The target is a PNPLA domain-containing protein from unclassified Chloroflexota.

Target sequence: MPSPFHSRRHRPVTLGIPCRASGLSAGIGAATLMAQTEIDREASVLSRMIAFWRRRFDTARGRPPVRRLVFVLGGGGSRGACTVGALRALLEAGIKPDAVVGCSSGAFNAVALAMSPDLETIDRLAQVWRSIRNRDLFNRNPLRMAYRYARSRNSFFDSRYLRALAARHLPPTFDQLALPCAILATNLTLARKEVFTSGSVPDAVAASSAIPGVFNPYRIGDCEYVDGAVAENVGFNEAIALGATSIVAIDNSTANPLRRPPSSNLPGVLAQSIQIMLAQRTLEEYQRYADRTEIALLVPNVEFGTVGTDFSHCERLIEEAYARTRAFLREGGGLRPDGQVEAGIHYLLPARPATIVSLAQ

Starting minibinder sequence: PKFPDGNKEDEEMFEFFFRQARRIIRKFVDSDNPNARMLALQLAEISLEIFRQIMLRGGSVDPDDVEWARRMRRKLLAQ

Predicted structure:
Amino acid sequence: MPSPFHSRRHRPVTLGIPCRASGLSAGIGAATLMAQTEIDREASVLSRMIAFWRRRFDTARGRPPVRRLVFVLGGGGSRGACTVGALRALLEAGIKPDAVVGCSSGAFNAVALAMSPDLETIDRLAQVWRSIRNRDLFNRNPLRMAYRYARSRNSFFDSRYLRALAARHLPPTFDQLALPCAILATNLTLARKEVFTSGSVPDAVAASSAIPGVFNPYRIGDCEYVDGAVAENVGFNEAIALGATSIVAIDNSTANPLRRPPSSNLPGVLAQSIQIMLAQRTLEEYQRYADRTEIALLVPNVEFGTVGTDFSHCERLIEEAYARTRAFLREGGGLRPDGQVEAGIHYLLPARPATIVSLAQ
Amino acid sequence: PKFPDGNKEDEEMFEFFFRQARRIIRKFVDSDNPNARMLALQLAEISLEIFRQIMLRGGSVDPDDVEWARRMRRKLLAQ
């Protein structure tokens, strides 16, 4: 018998669809674009009605029968290696995500974790970070940088290297992930946040990681994308949309500003100003959601003297972030008796040398 | 469904909502994409909560719809 829910195939002409629809249909990405936006379109259709029903019956709070832990992985450029160390410590402590949200360098880490949330995967992810060389992402030849700027007027480095790095190490599509994974980017063309949940992983990661002024905007169809932090730094709202009853977030772009010396040049002042803006927005987003969802925001706060474009310290960053997170969970009151991470904003401290020697034994 | 206050607009809005929720759940329940399955799971969960609230307040719901939504939730959780 045919399904009673089979709809007729009437296709109304859709006039005046915004640039997004036109841009999403361009080029090789037509089928990929459909997969990338289909989940968001269906959620958007019902989002107002879901909110209405939640208010009508007071179901807005999580009265879930099932606990759902979402990891939210923020950026930090090369300091995204710290996230790997922190993830290792969390998994060793038995803290596993049911879904993952990623932004910027956190997008790369989020996809990797969503493939399989286990120590073997994290150890492979650590090897990827150790293998990254500055030349893999940045051609710093002064003549080439000058030429690229002269032609583009918007950047010094090619965002296609971000895609190439992602394609080398990550699955080609979201369908190949074990966990739900949302990747944040900023649609520069449409001036809004965009959340990738389907389609091409390398394109989503590149779009999320294309830092303005450093990399050229990443093109997908008729739209250009820049780093997701421009629209939303860490993604607490997306974690809640994935059904989080609790959140563990790791952010390397938020730092204790009292420990940073002022920059001595214009690009440095701008970079530090952006870091402060992102930190303040993260704190505001935390305050907005902390009373309805348990949020543990971990800030590894590791400083090896360099900017987020220097990948020569990834091993040390991983090791130090691991040590700080492990100490926090075991000795710093970070692990509750029920096995959950203590809620709050935690600026992680260096492990004490005597403590490290004792644990090693 | 019959709401306890007899509000016909709310009944029609819920019928529309659940029809769309069923369509989306059917579309995504067997999807290879875990984000699609999570959307389907959340729609099943909210639909069941609405059914529960209607019944708790003295309304009535189609038991076949309740059982269908429960089967979908179980299937999605088993994945």

All structures and binding changes described here are computational predictions, and none has been checked by measurement.

Is the binder mutant D10S, F17I, R26Y, N35Y stronger or weaker than the starting design?

Result: Predicted weaker, so the starting design remains the current lead. The mutant cannot be placed reliably on the target, leaving its contacts unknown. Beforehand, binder D10 forms a salt bridge with target R56, binder F17 lies against target L46, M49, I50 and W53, and binder N35 hydrogen-bonds to the backbone of target C181 and T197. Disturbing any of these could explain the decline, whereas binder R26 has no lasting contact to lose.

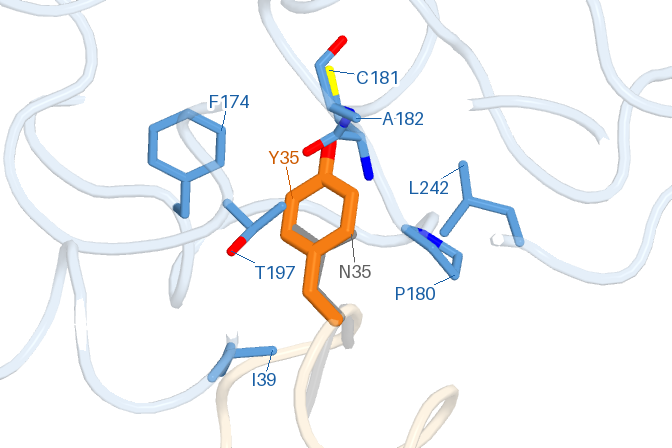
N35Y is overlaid on the earlier pose, with the old side chain gray, the new one orange and target residues, including P180, C181 and T197, blue. The close-ups each come from a single predicted structure, whose polar contacts are dashed; some don't hold up in repeat predictions, and the text doesn't count them.

Does the D32P, L39F mutant improve, impair or maintain binding?

Result: It is predicted to improve binding, and both swaps carry forward into the current lead. Binder P32 touches target D175, as the aspartate did, and binder F39 keeps the leucine's contacts with target E42 and A43. Proline may help by removing a negative charge beside target D175 and stiffening the loop, while phenylalanine may cover the target helix more fully. Neither swap is tested alone.

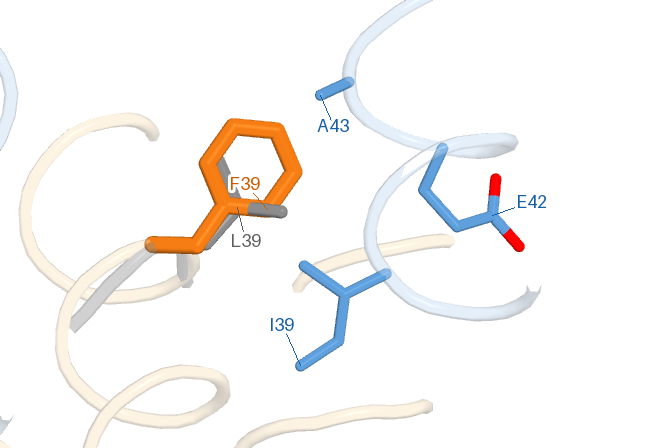
L39F is shown with target I39, E42 and A43.

Would the I24Y, Q53W mutant bind more weakly than the current lead, or more strongly?

Result: Probably neither; the two are modelled as roughly equal, and the swaps are not kept. Binder Y24 retains contact with target E42 and L46, reaches A43 and adds a hydrogen bond to E42. Binder W53 rests on target F57, as the glutamine did. Elsewhere, binder I46 gains target R54, but binder K27 loses its salt bridges to target E38 and E42, and binder F28 leaves target I39. The gains and losses may cancel.

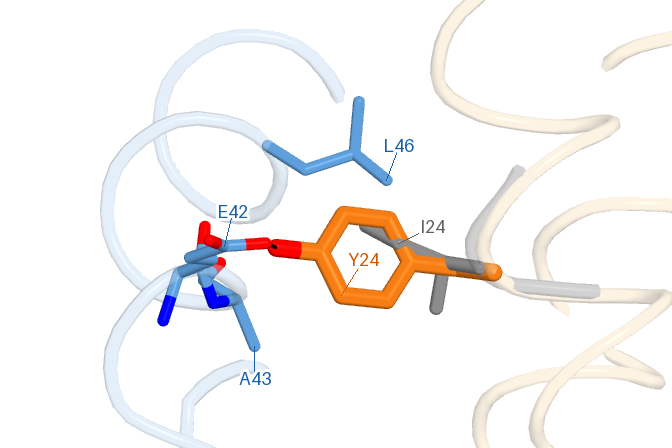
I24Y is shown with target E42, A43 and L46.

Is the F17L, P32D, M38L, I46M mutant a stronger or weaker binder than the current lead?

Result: Weaker, by prediction, and it is set aside. The binder shifts, with its position 17 moving from target M49, I50 and W53 to R48, M49 and F52. Binder M46 reaches target L46, M49 and W53 as well as the earlier I50. However, binder position 32 lets go of target D175, and position 38 of target R68 and P180. Losing this hold around the target's loops may outweigh the broader contact made by the methionine.

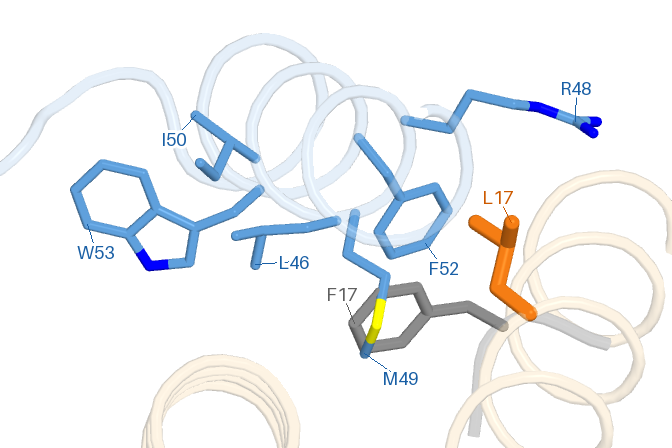
F17L is shown with target R48, M49, I50, F52 and W53.

Does the M13E, F17L, F28Y, I46A mutant improve, impair or maintain binding?

Result: It greatly improves predicted binding and becomes the current lead, with all four swaps kept. Binder E13 preserves the methionine's contact with target F52 and adds a salt bridge to target R55. Binder Y28 gives up target E38 and I39 but gains a hydrogen bond to E42. The binder shifts here too: its L17 meets target R48 and M49, its position 46 trades target I50 for M49, and its F3 leaves target W53 for F52 and R56.

Smaller side chains at binder positions 17 and 46 may let the helices settle differently while the new polar bonds secure them. No single swap can take the credit, and F17L also appears in the previous, less favorable mutant.

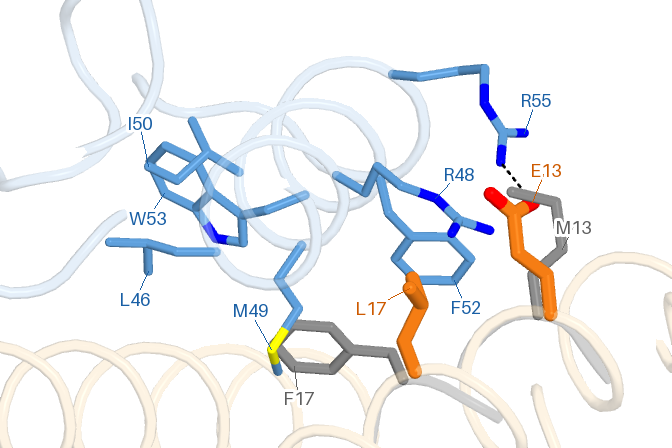
F17L and M13E are shown with target R48, M49, F52, W53 and R55.

Would the F14K, L43M, E45K, Q53D mutant bind more weakly than the current lead, or more strongly?

Result: Much more weakly, the prediction says, and no dependable bound arrangement emerges. In the current lead, binder F14 touches target F52, binder L43 meets target V45 and L46, and binder Q53 lies on target F57. New charges at positions 14 and 53 probably suit this oily surface poorly. E45K also reverses the charge that pairs with target R68, which could turn attraction into repulsion.

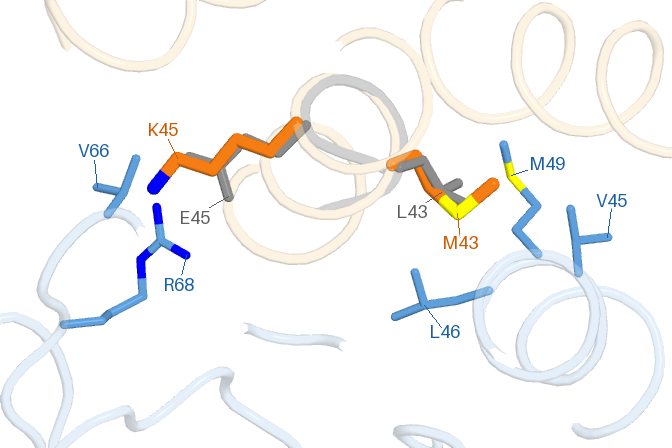
L43M and E45K are overlaid on the earlier pose beside target V45, L46 and R68.

Is the F3W, P34M, N35H, L43I mutant a stronger or weaker binder than the current lead?

Result: Predicted to be far weaker. Binder M34 loses the proline's seat on the target loop from L177 to P180. Binder H35 only grazes target A241, giving up the asparagine's backbone hydrogen bonds, and the bonds from binder N33 to target T197 and binder Q42 to target A241 also disappear. Binder W3 adds target F57 and binder I43 adds target M49, but these gains seem too small to offset the release of the start of the binder's second helix.

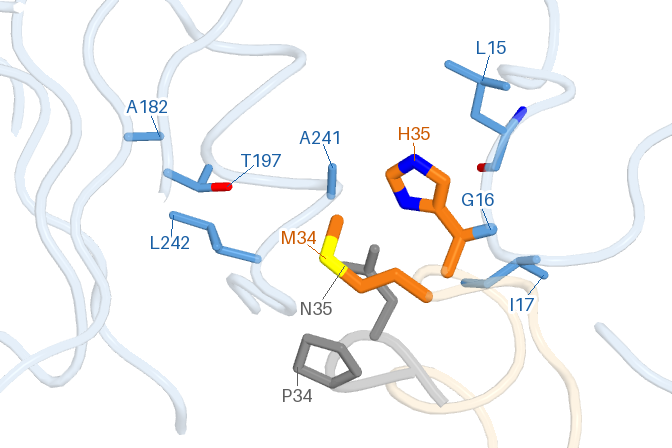
N35H and P34M are shown with target L15, A182, T197, A241 and L242.

Does the A21L, N35Q mutant improve, impair or maintain binding?

Result: It is expected to impair binding severely, and its position on the target is too uncertain to interpret. Glutamine keeps the amide of binder N35 but is one carbon longer, which may misalign it with the backbone of target C181 and T197. Binder A21 already touches target M49, so leucine could crowd that spot. Either swap, or both, may be responsible.

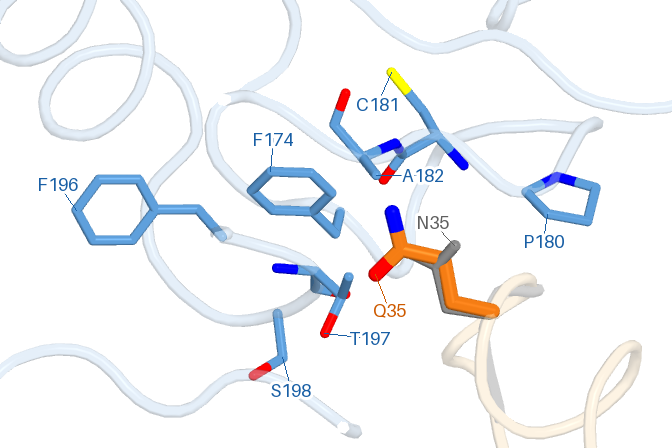
N35Q is overlaid on the earlier pose among target P180, C181 and T197.

Would the F18Y, I24P mutant bind more weakly than the current lead, or more strongly?

Result: More weakly, as modelled. Binder position 18 makes no persistent contact with either side chain. Binder P24 keeps target E42 but loses V45, and binder A21 parts from target M49. Proline lacks the backbone hydrogen that a helix relies on, so it probably distorts the binder's first helix. A new contact from binder L17 to target F52 and a hydrogen bond from binder Q20 to target R48 apparently do not compensate.

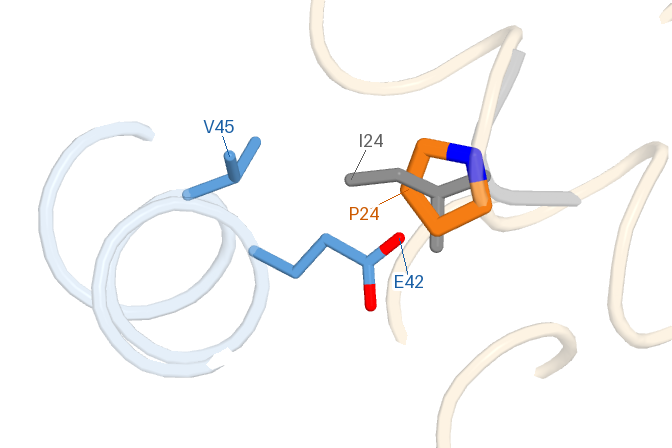
I24P is shown with target E42 and V45.

Is the D30N, Q42L mutant a stronger or weaker binder than the current lead?

Result: Computed to be much weaker. Binder position 30 has no stable partner on the target before or after. Binder L42 still touches target L46, but its hydrocarbon side chain cannot make the glutamine's hydrogen bond to the backbone of target A241. That bond is the likeliest explanation, although an indirect effect of D30N cannot be excluded.

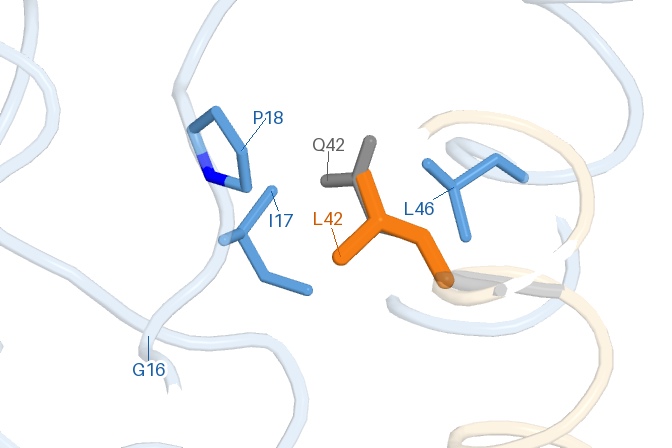
Q42L is shown near target G16, I17, P18 and L46, with the old binder overlaid on the new pose.

Does the R22E, I24P mutant improve, impair or maintain binding?

Result: It impairs predicted binding. Neither arginine nor glutamate at binder position 22 engages the target consistently. The other changes repeat those of the F18Y, I24P mutant: binder position 24 loses target V45 and binder A21 loses target M49, while binder L17 and Q20 pick up target F52 and R48, respectively. The same pattern with a different companion swap points toward the proline.

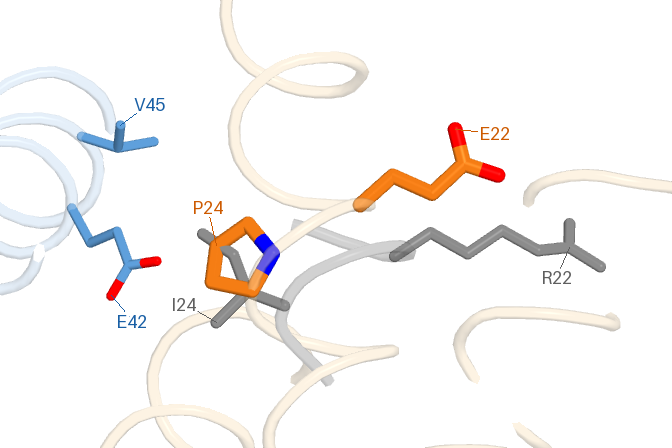
I24P and R22E are shown with target E42 and V45.

Would the F3E, L17Q, P32H, S47F mutant bind more weakly than the current lead, or more strongly?

Result: Far more weakly, by prediction. Binder E3 merely brushes target R56, where the phenylalanine covered both F52 and R56, and binder Q17 keeps target R48 but loses M49. The salt bridge from binder D5 to target R56 also breaks. Binder H32 stays on target D175 and binder F47 makes fuller contact with target M49, so the polar replacements at positions 3 and 17 look the more probable cause.

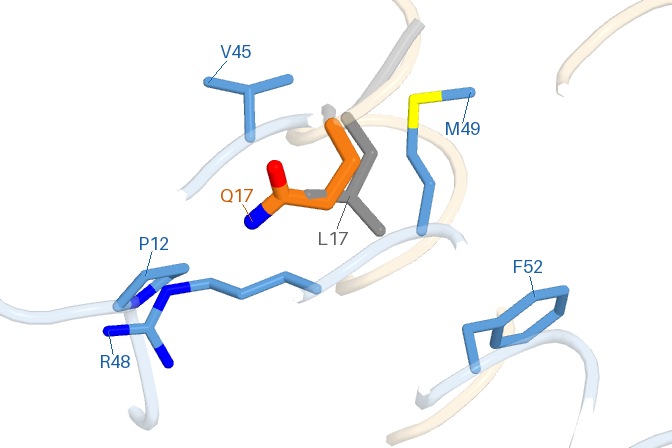
L17Q is shown with target V45, R48, M49 and F52.

Is the E9G, I24P mutant a stronger or weaker binder than the current lead?

Result: Predicted much weaker, with no trustworthy model of the complex. Binder I24 normally meets target E42 and V45, while binder E9 has no regular contact, so contacts do not explain why this fares worse than the earlier I24P mutants. Flexible glycine and kink-forming proline together may destabilize the binder's first helix.

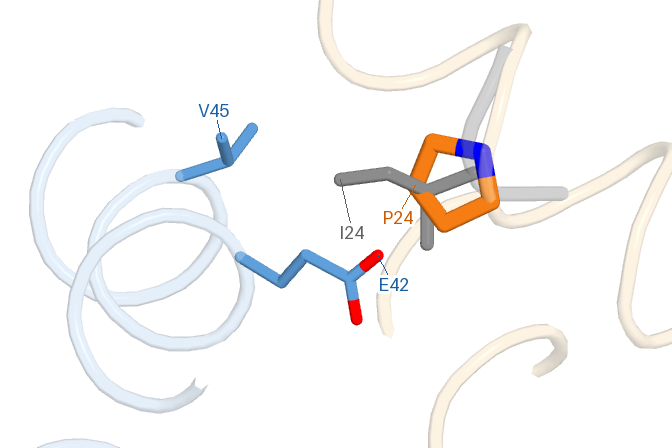
I24P is overlaid on the earlier pose next to target E42 and V45.

Does the F16M, M38R mutant improve, impair or maintain binding?

Result: It sharply impairs modelled binding. Binder position 16 only skims target R48 in either form. Binder R38 loses the methionine's contacts with target R68 and P180, plausibly because the arginines repel. The binder shifts, and its P32, N33 and P34 come away from target D175, T197 and L177, respectively. New contacts along the first helix, including a salt bridge from binder K27 to target E38, seem unable to make up the loss.

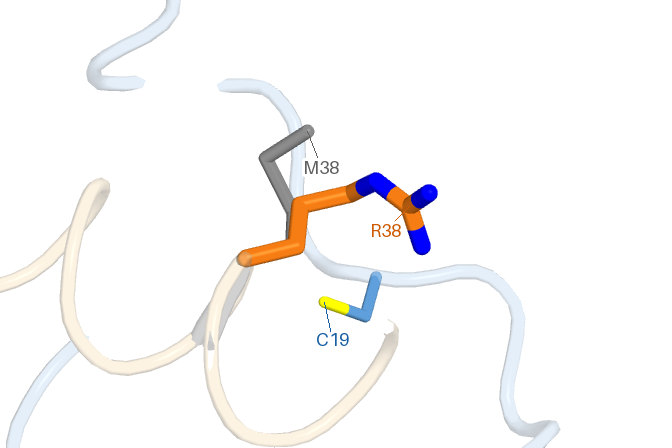
M38R is shown near target C19, with the old binder overlaid on the new pose.

Would the F16W, Q53I mutant bind more weakly than the current lead, or more strongly?

Result: More weakly, as computed. Binder W16 sits more fully on target R48 than the phenylalanine did, and binder I53 touches target W53 in addition to F57. Binder L17 gains target F52, while binder I50 loses target M49. These changes are mostly gains and do not readily explain the decline.

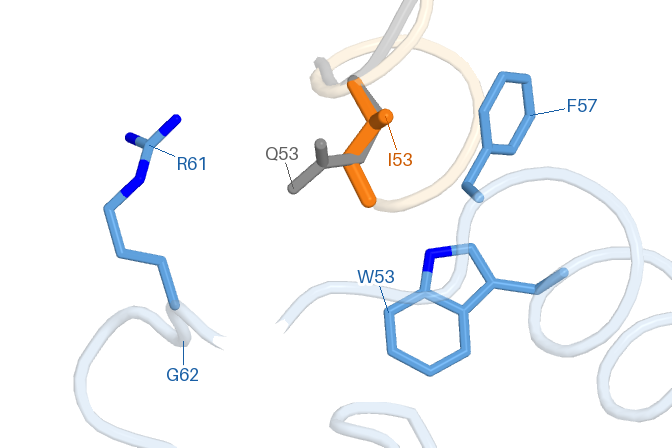
Q53I is shown with target W53, F57, R61 and G62.

Is the I24S, P32F, N35L, I50K mutant a stronger or weaker binder than the current lead?

Result: Expected to be far weaker, and it finds no convincing placement. Leucine cannot form the side-chain hydrogen bonds of binder N35, and serine offers less surface to target V45 than binder I24. I50K brings a charge to a position that faces hydrophobic target M49, F52 and W53, while P32F replaces the rigid residue beside target D175. Any of these could contribute.

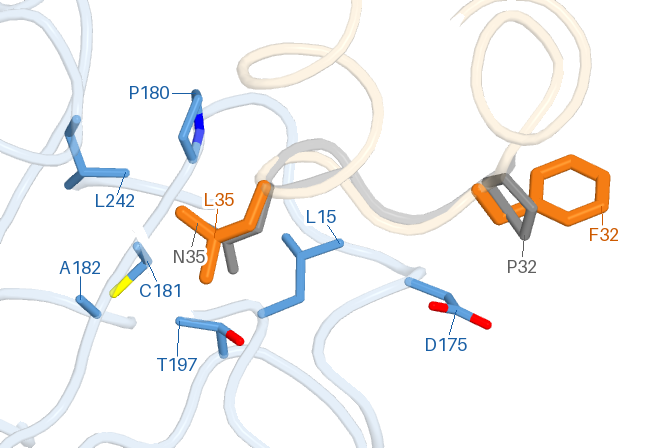
N35L and P32F are overlaid on the earlier pose among target D175, P180, C181 and T197.

The best design overall carries D32P and L39F together with M13E, F17L, F28Y and I46A, and it is predicted to bind far better than the starting design.

Final sequence: PKFPDGNKEDEEEFEFLFRQARRIIRKYVDSPNPNARMFALQLAEASLEIFRQIMLRGGSVDPDDVEWARRMRRKLLAQ

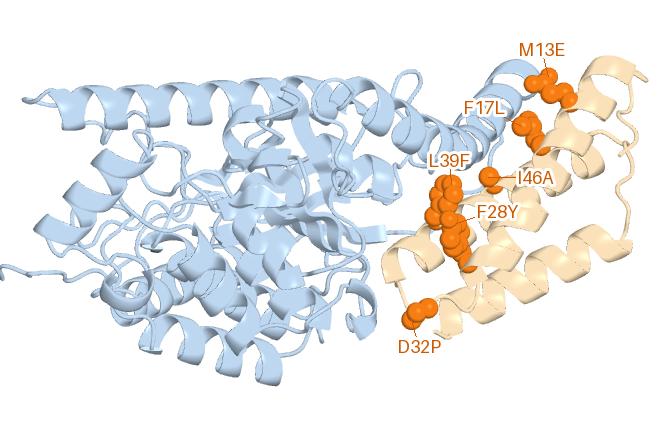
The final complex shows the target in pale blue and the binder in pale orange, with side chains that differ from the start as orange spheres.

What does this target want from a binder? The predictions favor hydrophobic side chains along the target helix bearing V45, L46, M49, F52 and W53, supplied by binder F3, F14, L17, I24, F39, L43 and I50, with small alanines at positions 21 and 46. They also favor polar partners around that surface: acidic binder D5, D10 and E13 for target R55 and R56, binder K27 and Y28 for target E42, and binder E45 for target R68.

At the target's loops and neighboring strands, the favored design has prolines at binder positions 32 and 34 and methionine at 38, while binder N33, N35 and Q42 offer amides to the target backbone. Every mutant that replaces binder N35, M38 or Q42 is predicted to bind more weakly, although each carries other swaps too. The predictions argue against helix-breaking residues in the binder's first helix, positive charge facing target R68, polar replacements at the central hydrophobic contacts, and giving up hydrogen bonds to the target backbone.